# Mutating a nanobody against an IclR family regulator

The target is an IclR family transcriptional regulator from Bacillaceae, possibly a single domain of it.

Target sequence: MLTHIGRKNPAYCTSSGKVMLAFHDGNLLEEVIQNGLQPFAKNTITNPDELRAAINKVKAQGYAVSTEELTEGTRSIAAPIRDYTGKVVSAINIVGPLQRLPDYKIPSMARILVDAAKEASERLGYDARFFR

Starting nanobody, numbered sequentially rather than by an antibody scheme: QVQLQESGGGLVQPGGSLRLSCAASGSISRFYGMGWYRQTPGNQRELVATIYSGFPPFYADSLKGRFTISRENAENTVYLQMNSLKPEDTAIYYCKYLQLSDDWDLEEYWGQGTQVTVSS

Predicted starting complex, target first:
């Protein structure tokens, strides 16, 4: 089995992958960068500093968006599900055609996804007030 | 437009059981999630149990295996089996339904609620 995190699925190209890169314990983001950032579509982030900035934005806002970064014409939104230690163990997401997911829909969809993720995380014992 | 019909509520003695159902009808599209919430007077709605597409069911910790959520895909219906009922389970139980429309709108619908009363 030749599965590597950065090579198996281009985690830097998907909203779920960006959630994992943003909230994973350890050096996952730097490992992905070290493996090389291949272009898959015109919007693929291939500059390491640009990727670090995008991941910092995910950390700050609490959800990730991927716009034509893996597949032309595709957009996705994801929010993190955390366990009681505060570690991200999964992501809830929506993937669809870009023309059906214009910018104006993203804020409301993200809010619903983040709320669903918080509900799932609280069931796993996560308390956001305890983790900062 | 989607309509939610909750049923199965009522009066039950402590230790008893009830099965709630929530059926979605109308402009049904792709399922994203369904769940049960409950509310007592003067308090916010609280999560009871949810099913999101692609995930196992999630339950509020206070229920500790007394409640089971299940879904019947063909009928767009979710059930909440409530066992070992206690007076503190007395509340109005609301169904929430999330779907992705054909146009990728994430739509949230709430039912009108069904009363559950647990009293000796």
């Amino acid at each position: 089995m030749l599965t590597h995190i950065g090579r198996k699925n281009p985690a830097y190209c998907t909203s779920s992958g960006k959630v994992m890169l943003a909230f994973h314990d350890g050096n996952l983001l730097e490992e992905v960068i070290q493996n090389g950032l291949q272009p898959f579509a015109k919007n693929t982030i291939t500059n390491p500093d640009e990727l670090r900035a995008a991941i910092n934005k995910v950390k700050a806002q609490g959800y990730a968006v991927s716009t034509e970064e893996l597949t032309e014409g595709t957009r996705s939104i994801a929010a993190p599900i955390r366990d009681y230690t505060g570690k991200v163990v999964s992501a809830i997401n929506i993937v669809g055609p870009l023309q059906r997911l214009p910018d104006y829909k993203i804020p409301s969809m993200a809010r619903i996804l983040v709320d669903a993720a918080k509900e799932a995380s609280e069931r796993l014992g996560y308390d956001a007030r305890f983790f900062r | 437009q989607v309509q939610l019909q909750e049923s199965g509520g009522g009066l039950v003695q402590p230790g008893g059981s009830l099965r709630l159902s929530c059926a979605a009808s109308g402009s049904i599209s792709r399922f994203y999630g369904m769940g049960w919430y409950r509310q007592t007077p003067g308090n916010q709605r609280e999560l009871v149990a949810t099913i999101y597409s692609g995930f196992p069911p999630f339950y509020a910790d206070s229920l500790k295996g007394r409640f089971t959520i299940s879904r019947e895909n063909a009928e767009n219906t979710v059930y909440l089996q409530m066992n070992s009922l206690k007076p503190e389970d007395t509340a109005i139980y609301y169904c929430k339904y999330l779907q992705l429309s054909d146009d990728w709108d994430l739509e949230e619908y709430w039912g009108q609620g069904t009363q559950v009363t647990v009293s000796s």

Every structure and outcome here comes from prediction, not from measurement.

## The CDR3 loop

Q: Step 1 mutates S to T at position 101, in the binder's CDR3. What happens?

A: Predicted affinity is essentially unchanged. Neither side chain keeps a stable contact with the target, and the starting design remains the running best.

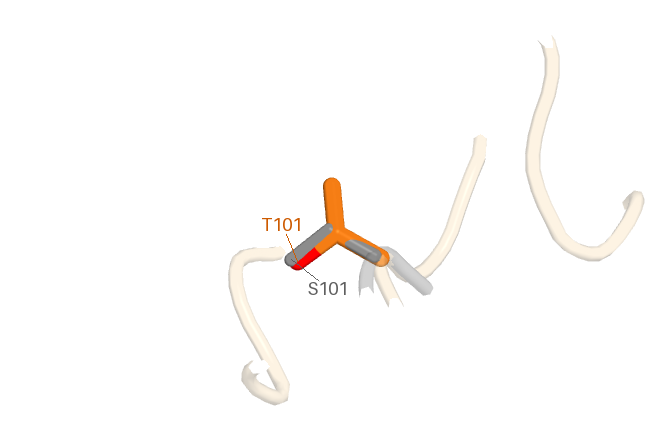
S to T at position 101, with the old side chain gray and the new one orange; target residues, blue in close-ups, are too distant to appear here. Here and below, any dashes link polar atoms that lie close in one sampled model; the discussion ignores those that don't recur across predictions.

Q: Step 2 combines W to F at position 104 with D to S at position 105. How does the pair fare?

A: Predicted affinity is far lower. Binder W104 lies against target G96, P97, R100 and L101 and hydrogen-bonds to the V95 backbone, while binder D105 forms a salt bridge with target K105. The variant cannot be placed reliably, and neither mutation can be blamed alone.

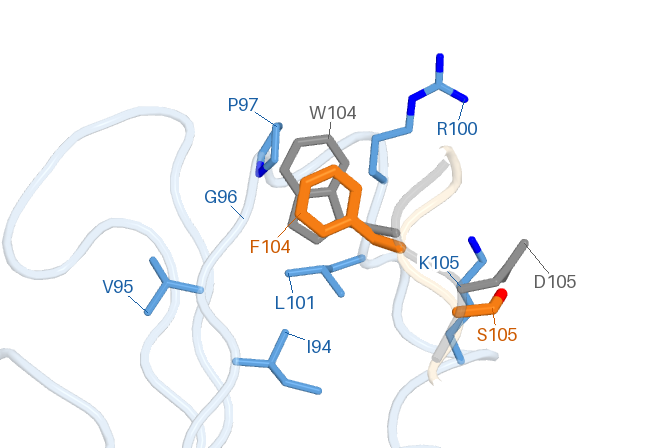
W to F at position 104 and D to S at position 105, with target V95, G96, P97, R100, L101 and K105.

Q: What follows from D to E at position 105 in step 3?

A: Much lower predicted affinity. Glutamate keeps the charge that pairs with target K105, yet no dependable binding arrangement emerges. Side-chain length may matter here.

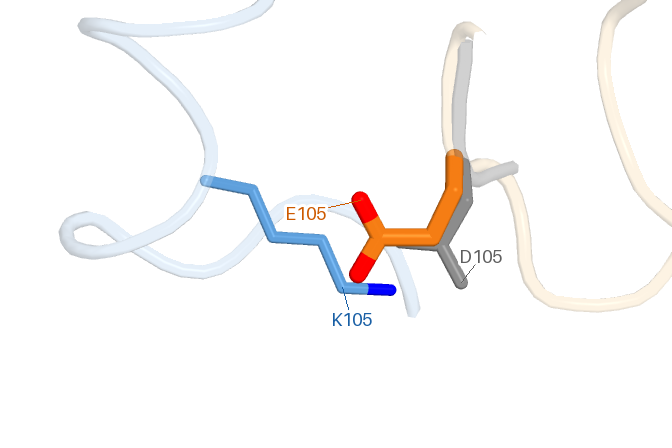
D to E at position 105, beside target K105.

## Across the three loops

Q: Step 4 changes T to H at position 50, in CDR2. What is the effect?

A: Predicted affinity falls far below the running best. Binder T50 only grazes target E119. The bulkier histidine may crowd this spot, though the variant's placement is too uncertain to tell.

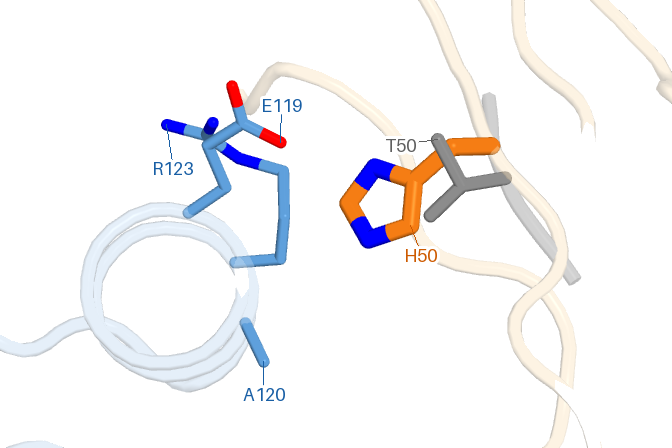
T to H at position 50, with target E119, A120 and R123.

Q: How does F to G at position 55, also in CDR2, turn out in step 5?

A: Predicted affinity is much lower. Binder F55 rests on target I81 and I92, and the variant has no clear docking position. Glycine probably gives up hydrophobic contact while loosening the loop.

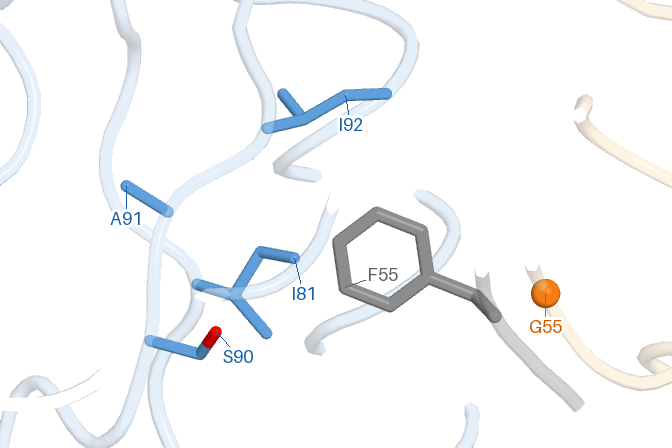
F to G at position 55, with target I81, S90, A91 and I92.

Q: Step 6 mutates Y to S at position 32, in CDR1. What results?

A: The variant has far lower predicted affinity. Binder Y32 covers target I92, I94 and L113 and hydrogen-bonds to the N93 backbone. Serine is presumably too small to cover that hydrophobic patch, and the modelled complex becomes unreliable.

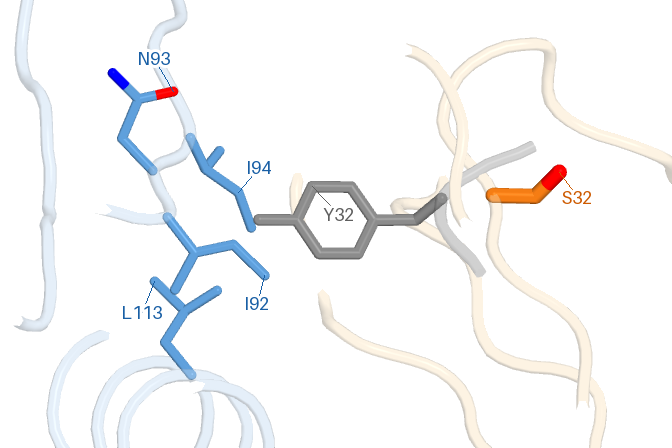
Y to S at position 32, overlaid on the earlier design's pose, with target I92, N93, I94 and L113.

Q: What does D to N at position 105, in CDR3, do in step 7?

A: It leaves predicted affinity much lower, with no trustworthy placement. Asparagine is about the size of aspartate but cannot form the salt bridge to target K105. Together with step 3, this suggests that both charge and length count.

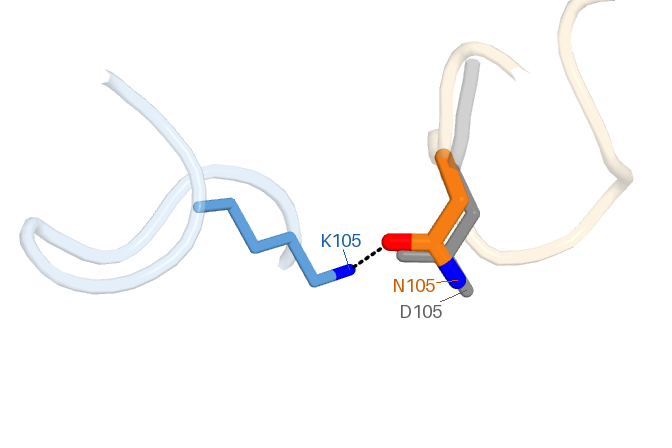
D to N at position 105, beside target K105.

Q: Step 8 changes K to N at position 96, at the base of CDR3. How does it compare?

A: Predicted affinity is far lower. Binder K96 forms a salt bridge with target E119, which neutral asparagine cannot reproduce. The variant's pose is uncertain, so the cause could also be altered support for the loop.

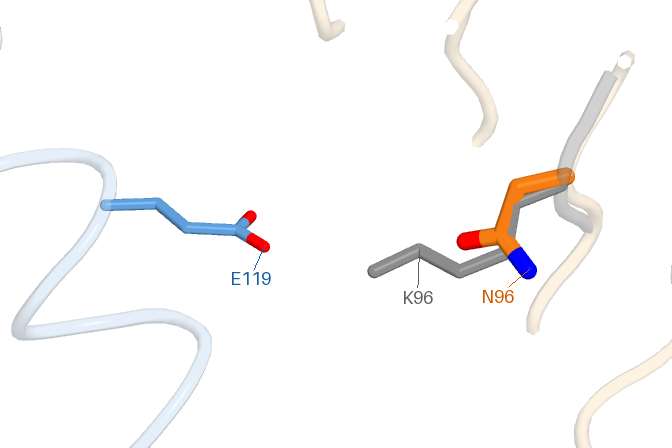
K to N at position 96, overlaid on the earlier design's pose, with target E119.

Q: Step 9 mutates T to N at position 50, in CDR2. What happens?

A: Predicted affinity is higher, and this becomes the running best. Where threonine only brushes target E119, binder N50 hydrogen-bonds to it. The amide seems to reach the carboxylate without histidine's bulk.

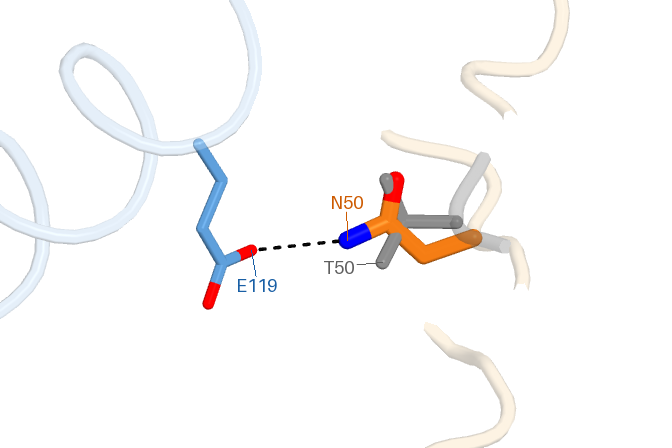
T to N at position 50, beside target E119.

## CDR1 and CDR2

Q: With binder N50 carried forward, what does Y to T at position 32 do in step 10?

A: It gives lower predicted affinity. Threonine makes no lasting contact, giving up tyrosine's packing against target I92, I94 and L113 and its bond to the N93 backbone. Like serine, it appears too small.

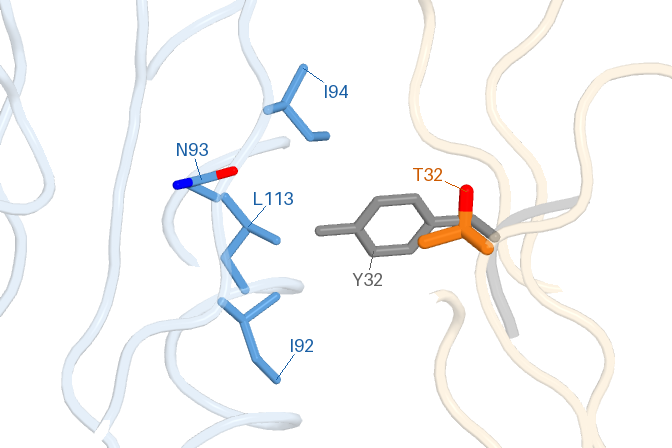
Y to T at position 32, with target I92, N93, I94 and L113.

Q: Step 11 pairs Y to F at position 32 with F to I at position 58, in CDR2. What is the result?

A: Predicted affinity is higher, and both mutations join the running best. Binder F32 keeps the packing against target I92, I94 and L113 but loses the bond to N93. Binder I58 retains target A120 and R123 and adds E119. Neither mutation can be credited separately. The salt bridge from binder K96 to target E119 also disappears, so it seems dispensable in this design.

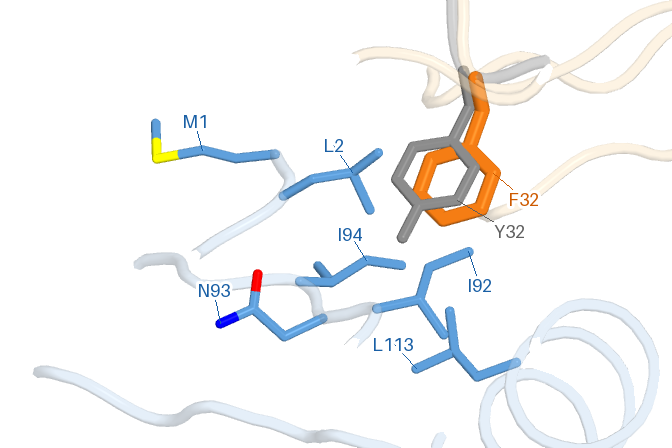
Y to F at position 32, with target I92, N93, I94 and L113.

Q: How does G to W at position 54, in CDR2, fare in step 12?

A: Higher predicted affinity makes it the running best. Glycine has no stable contact, whereas binder W54 lies against target I81, I92, A116 and A120. Binder F55 leaves target I92 and settles against A120, R123 and L124, while binder framework residue Y37 stops packing against target E119. The two CDR2 aromatics probably bury more hydrophobic surface than one did.

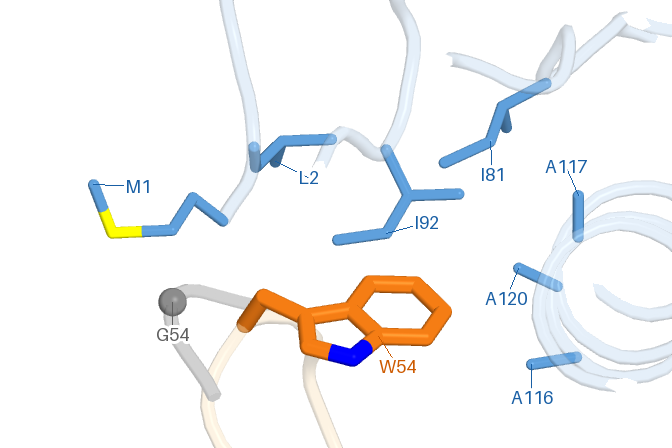
G to W at position 54, with target I81, I92, A116, A117 and A120.

Q: Step 13 changes F to L at position 32. What follows?

A: Predicted affinity is lower. In the running best, binder F32 contacts target I92 and L113; leucine merely skims I94. Binder W54 also shifts, trading target I81, A116 and A120 for L113 and a hydrogen bond to the N93 backbone. A ring at position 32 may help hold the tryptophan in place.

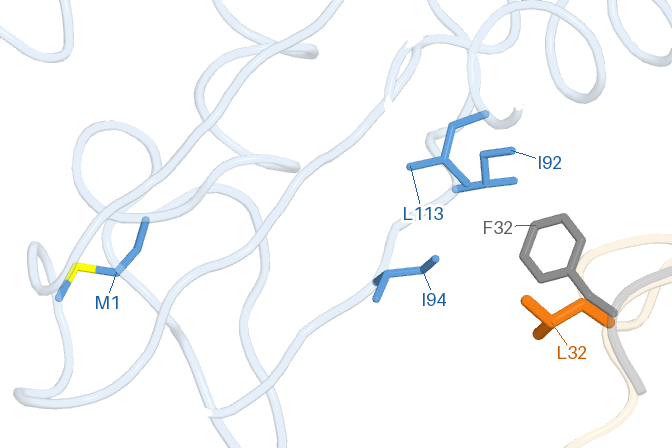
F to L at position 32, with target M1, I92, I94 and L113.

## CDR3 and its neighbouring loops

Q: Step 14 combines F to I at position 32 with D to Y at position 103, in CDR3. How does it compare?

A: Predicted affinity is far lower. Binder I32 touches target M1 instead of I92 and L113. Binder Y103 leans on target R100 and keeps a backbone hydrogen bond to K105, but aspartate's salt bridges to both are gone. Either mutation, or both, could be responsible.

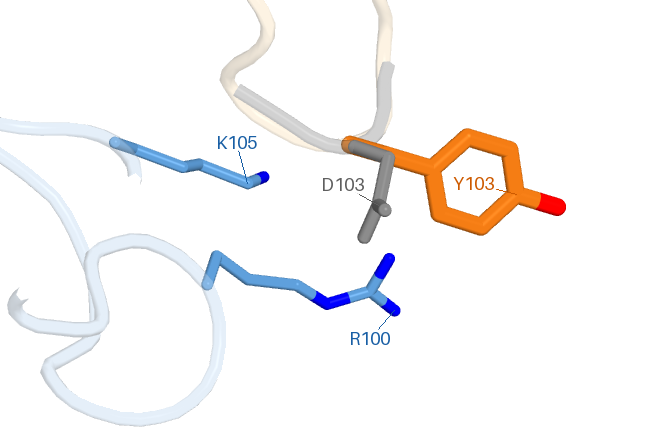
D to Y at position 103, with target R100 and K105.

Q: What comes of F to Q at position 55 in step 15?

A: Much lower predicted affinity. Binder F55 sits against target A120, R123 and L124, while glutamine only brushes the first two. Binder W54 also loses target A116. A flexible polar side chain seems a poor substitute for the ring's broad nonpolar face.

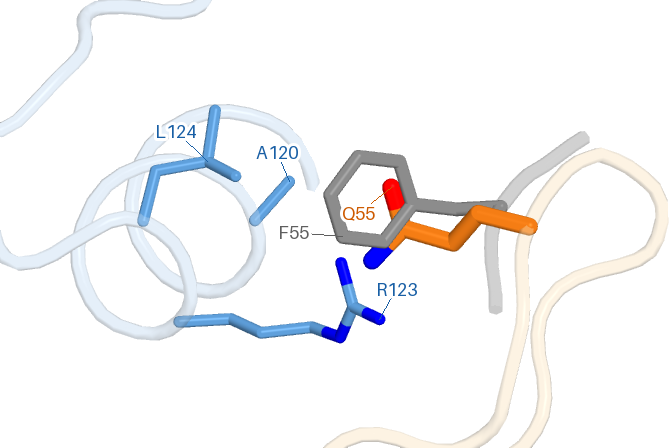
F to Q at position 55, with target A120, R123 and L124.

Q: Step 16 pairs D to T at position 105 with L to R at position 106, both in CDR3. What happens?

A: Predicted affinity is far lower, and the complex cannot be modelled with confidence. Threonine removes the charge facing target K105. Arginine brings a charge to where leucine nestles among target I94, M109, I112 and L113. Both are plausible causes, and this step does not separate them.

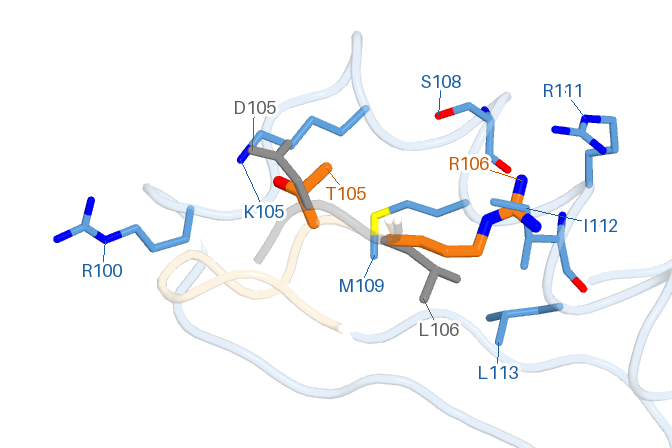
D to T at position 105 and L to R at position 106, overlaid on the earlier design's pose, with target K105, M109, I112 and L113.

Q: What is the effect of L to I at position 106 in step 17?

A: Predicted affinity ends up much lower. Isoleucine touches the same target residues, I94, M109, I112 and L113. Binder L100 loses target I94, and binder Y52 gains packing against target E119, but these small shifts do not explain so large a drop.

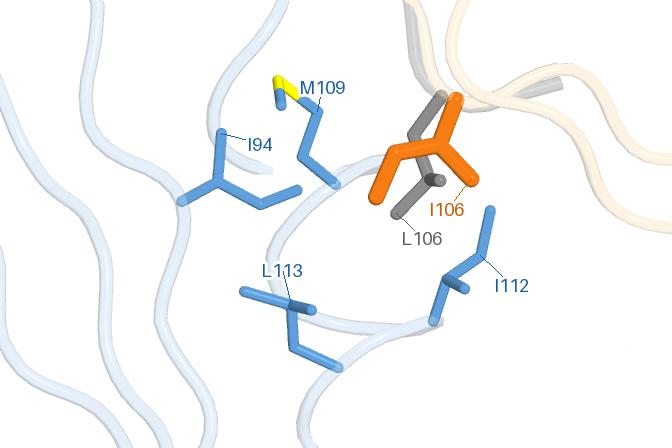
L to I at position 106, with target I94, M109, I112 and L113.

Q: Step 18 combines W to M at position 54 with D to Q at position 103. What results?

A: The pair has far lower predicted affinity. Binder M54 touches target M1 in place of I81, I92, A116 and A120, and binder F55 loses target R123 and L124. Binder Q103 hydrogen-bonds to target R100 and keeps its backbone bond to K105, but forms no salt bridge. Lost packing and lost charge pairing may both contribute.

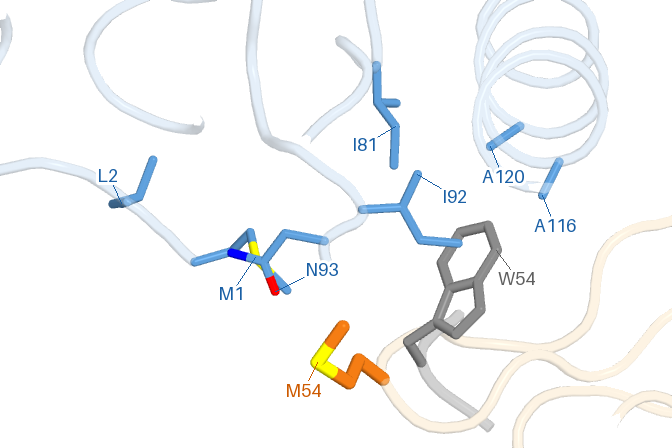
W to M at position 54, with target M1, I81, I92, A116 and A120.

## The whole interface

The best design overall comes from step 12, with far higher predicted affinity than the start and a confidently modelled interface. It carries Y to F at position 32, T to N at position 50, G to W at position 54 and F to I at position 58.

Final sequence: QVQLQESGGGLVQPGGSLRLSCAASGSISRFFGMGWYRQTPGNQRELVANIYSWFPPIYADSLKGRFTISRENAENTVYLQMNSLKPEDTAIYYCKYLQLSDDWDLEEYWGQGTQVTVSS

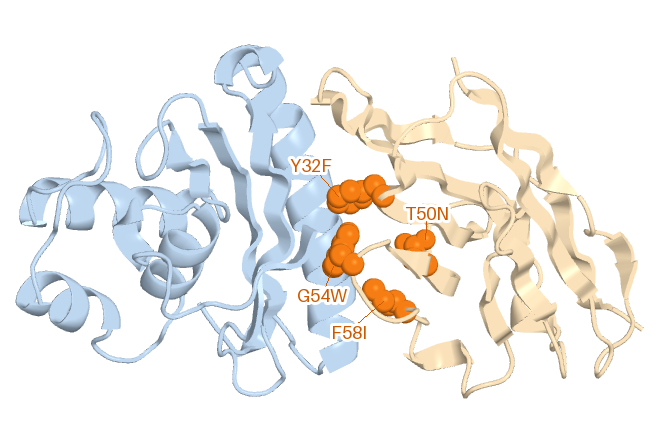
The final complex, with the target pale blue, the binder pale orange and side chains that differ from the start as orange spheres.

The predictions favor aromatic side chains at binder positions 32, 54 and 55, covering the target's hydrophobic surface around I81, I92, L113, A120 and L124. Binder I58 sits alongside, though it is tested only together with F32. At target E119, they favor hydrogen-bond donors, with binder N50 joining Y37 and Y52.

In CDR3, they favor keeping binder D103 and D105 opposite the basic patch of target R100 and K105, binder W104 against target G96 and P97, and leucine at binder position 106. The evidence for positions 103 and 104 comes only from paired mutations.

The predictions disfavor replacing the aromatics with small, polar or aliphatic residues, as well as histidine at position 50 and asparagine at position 96. Even conservative swaps, D to E at position 105 or L to I at position 106, leave predicted affinity far lower.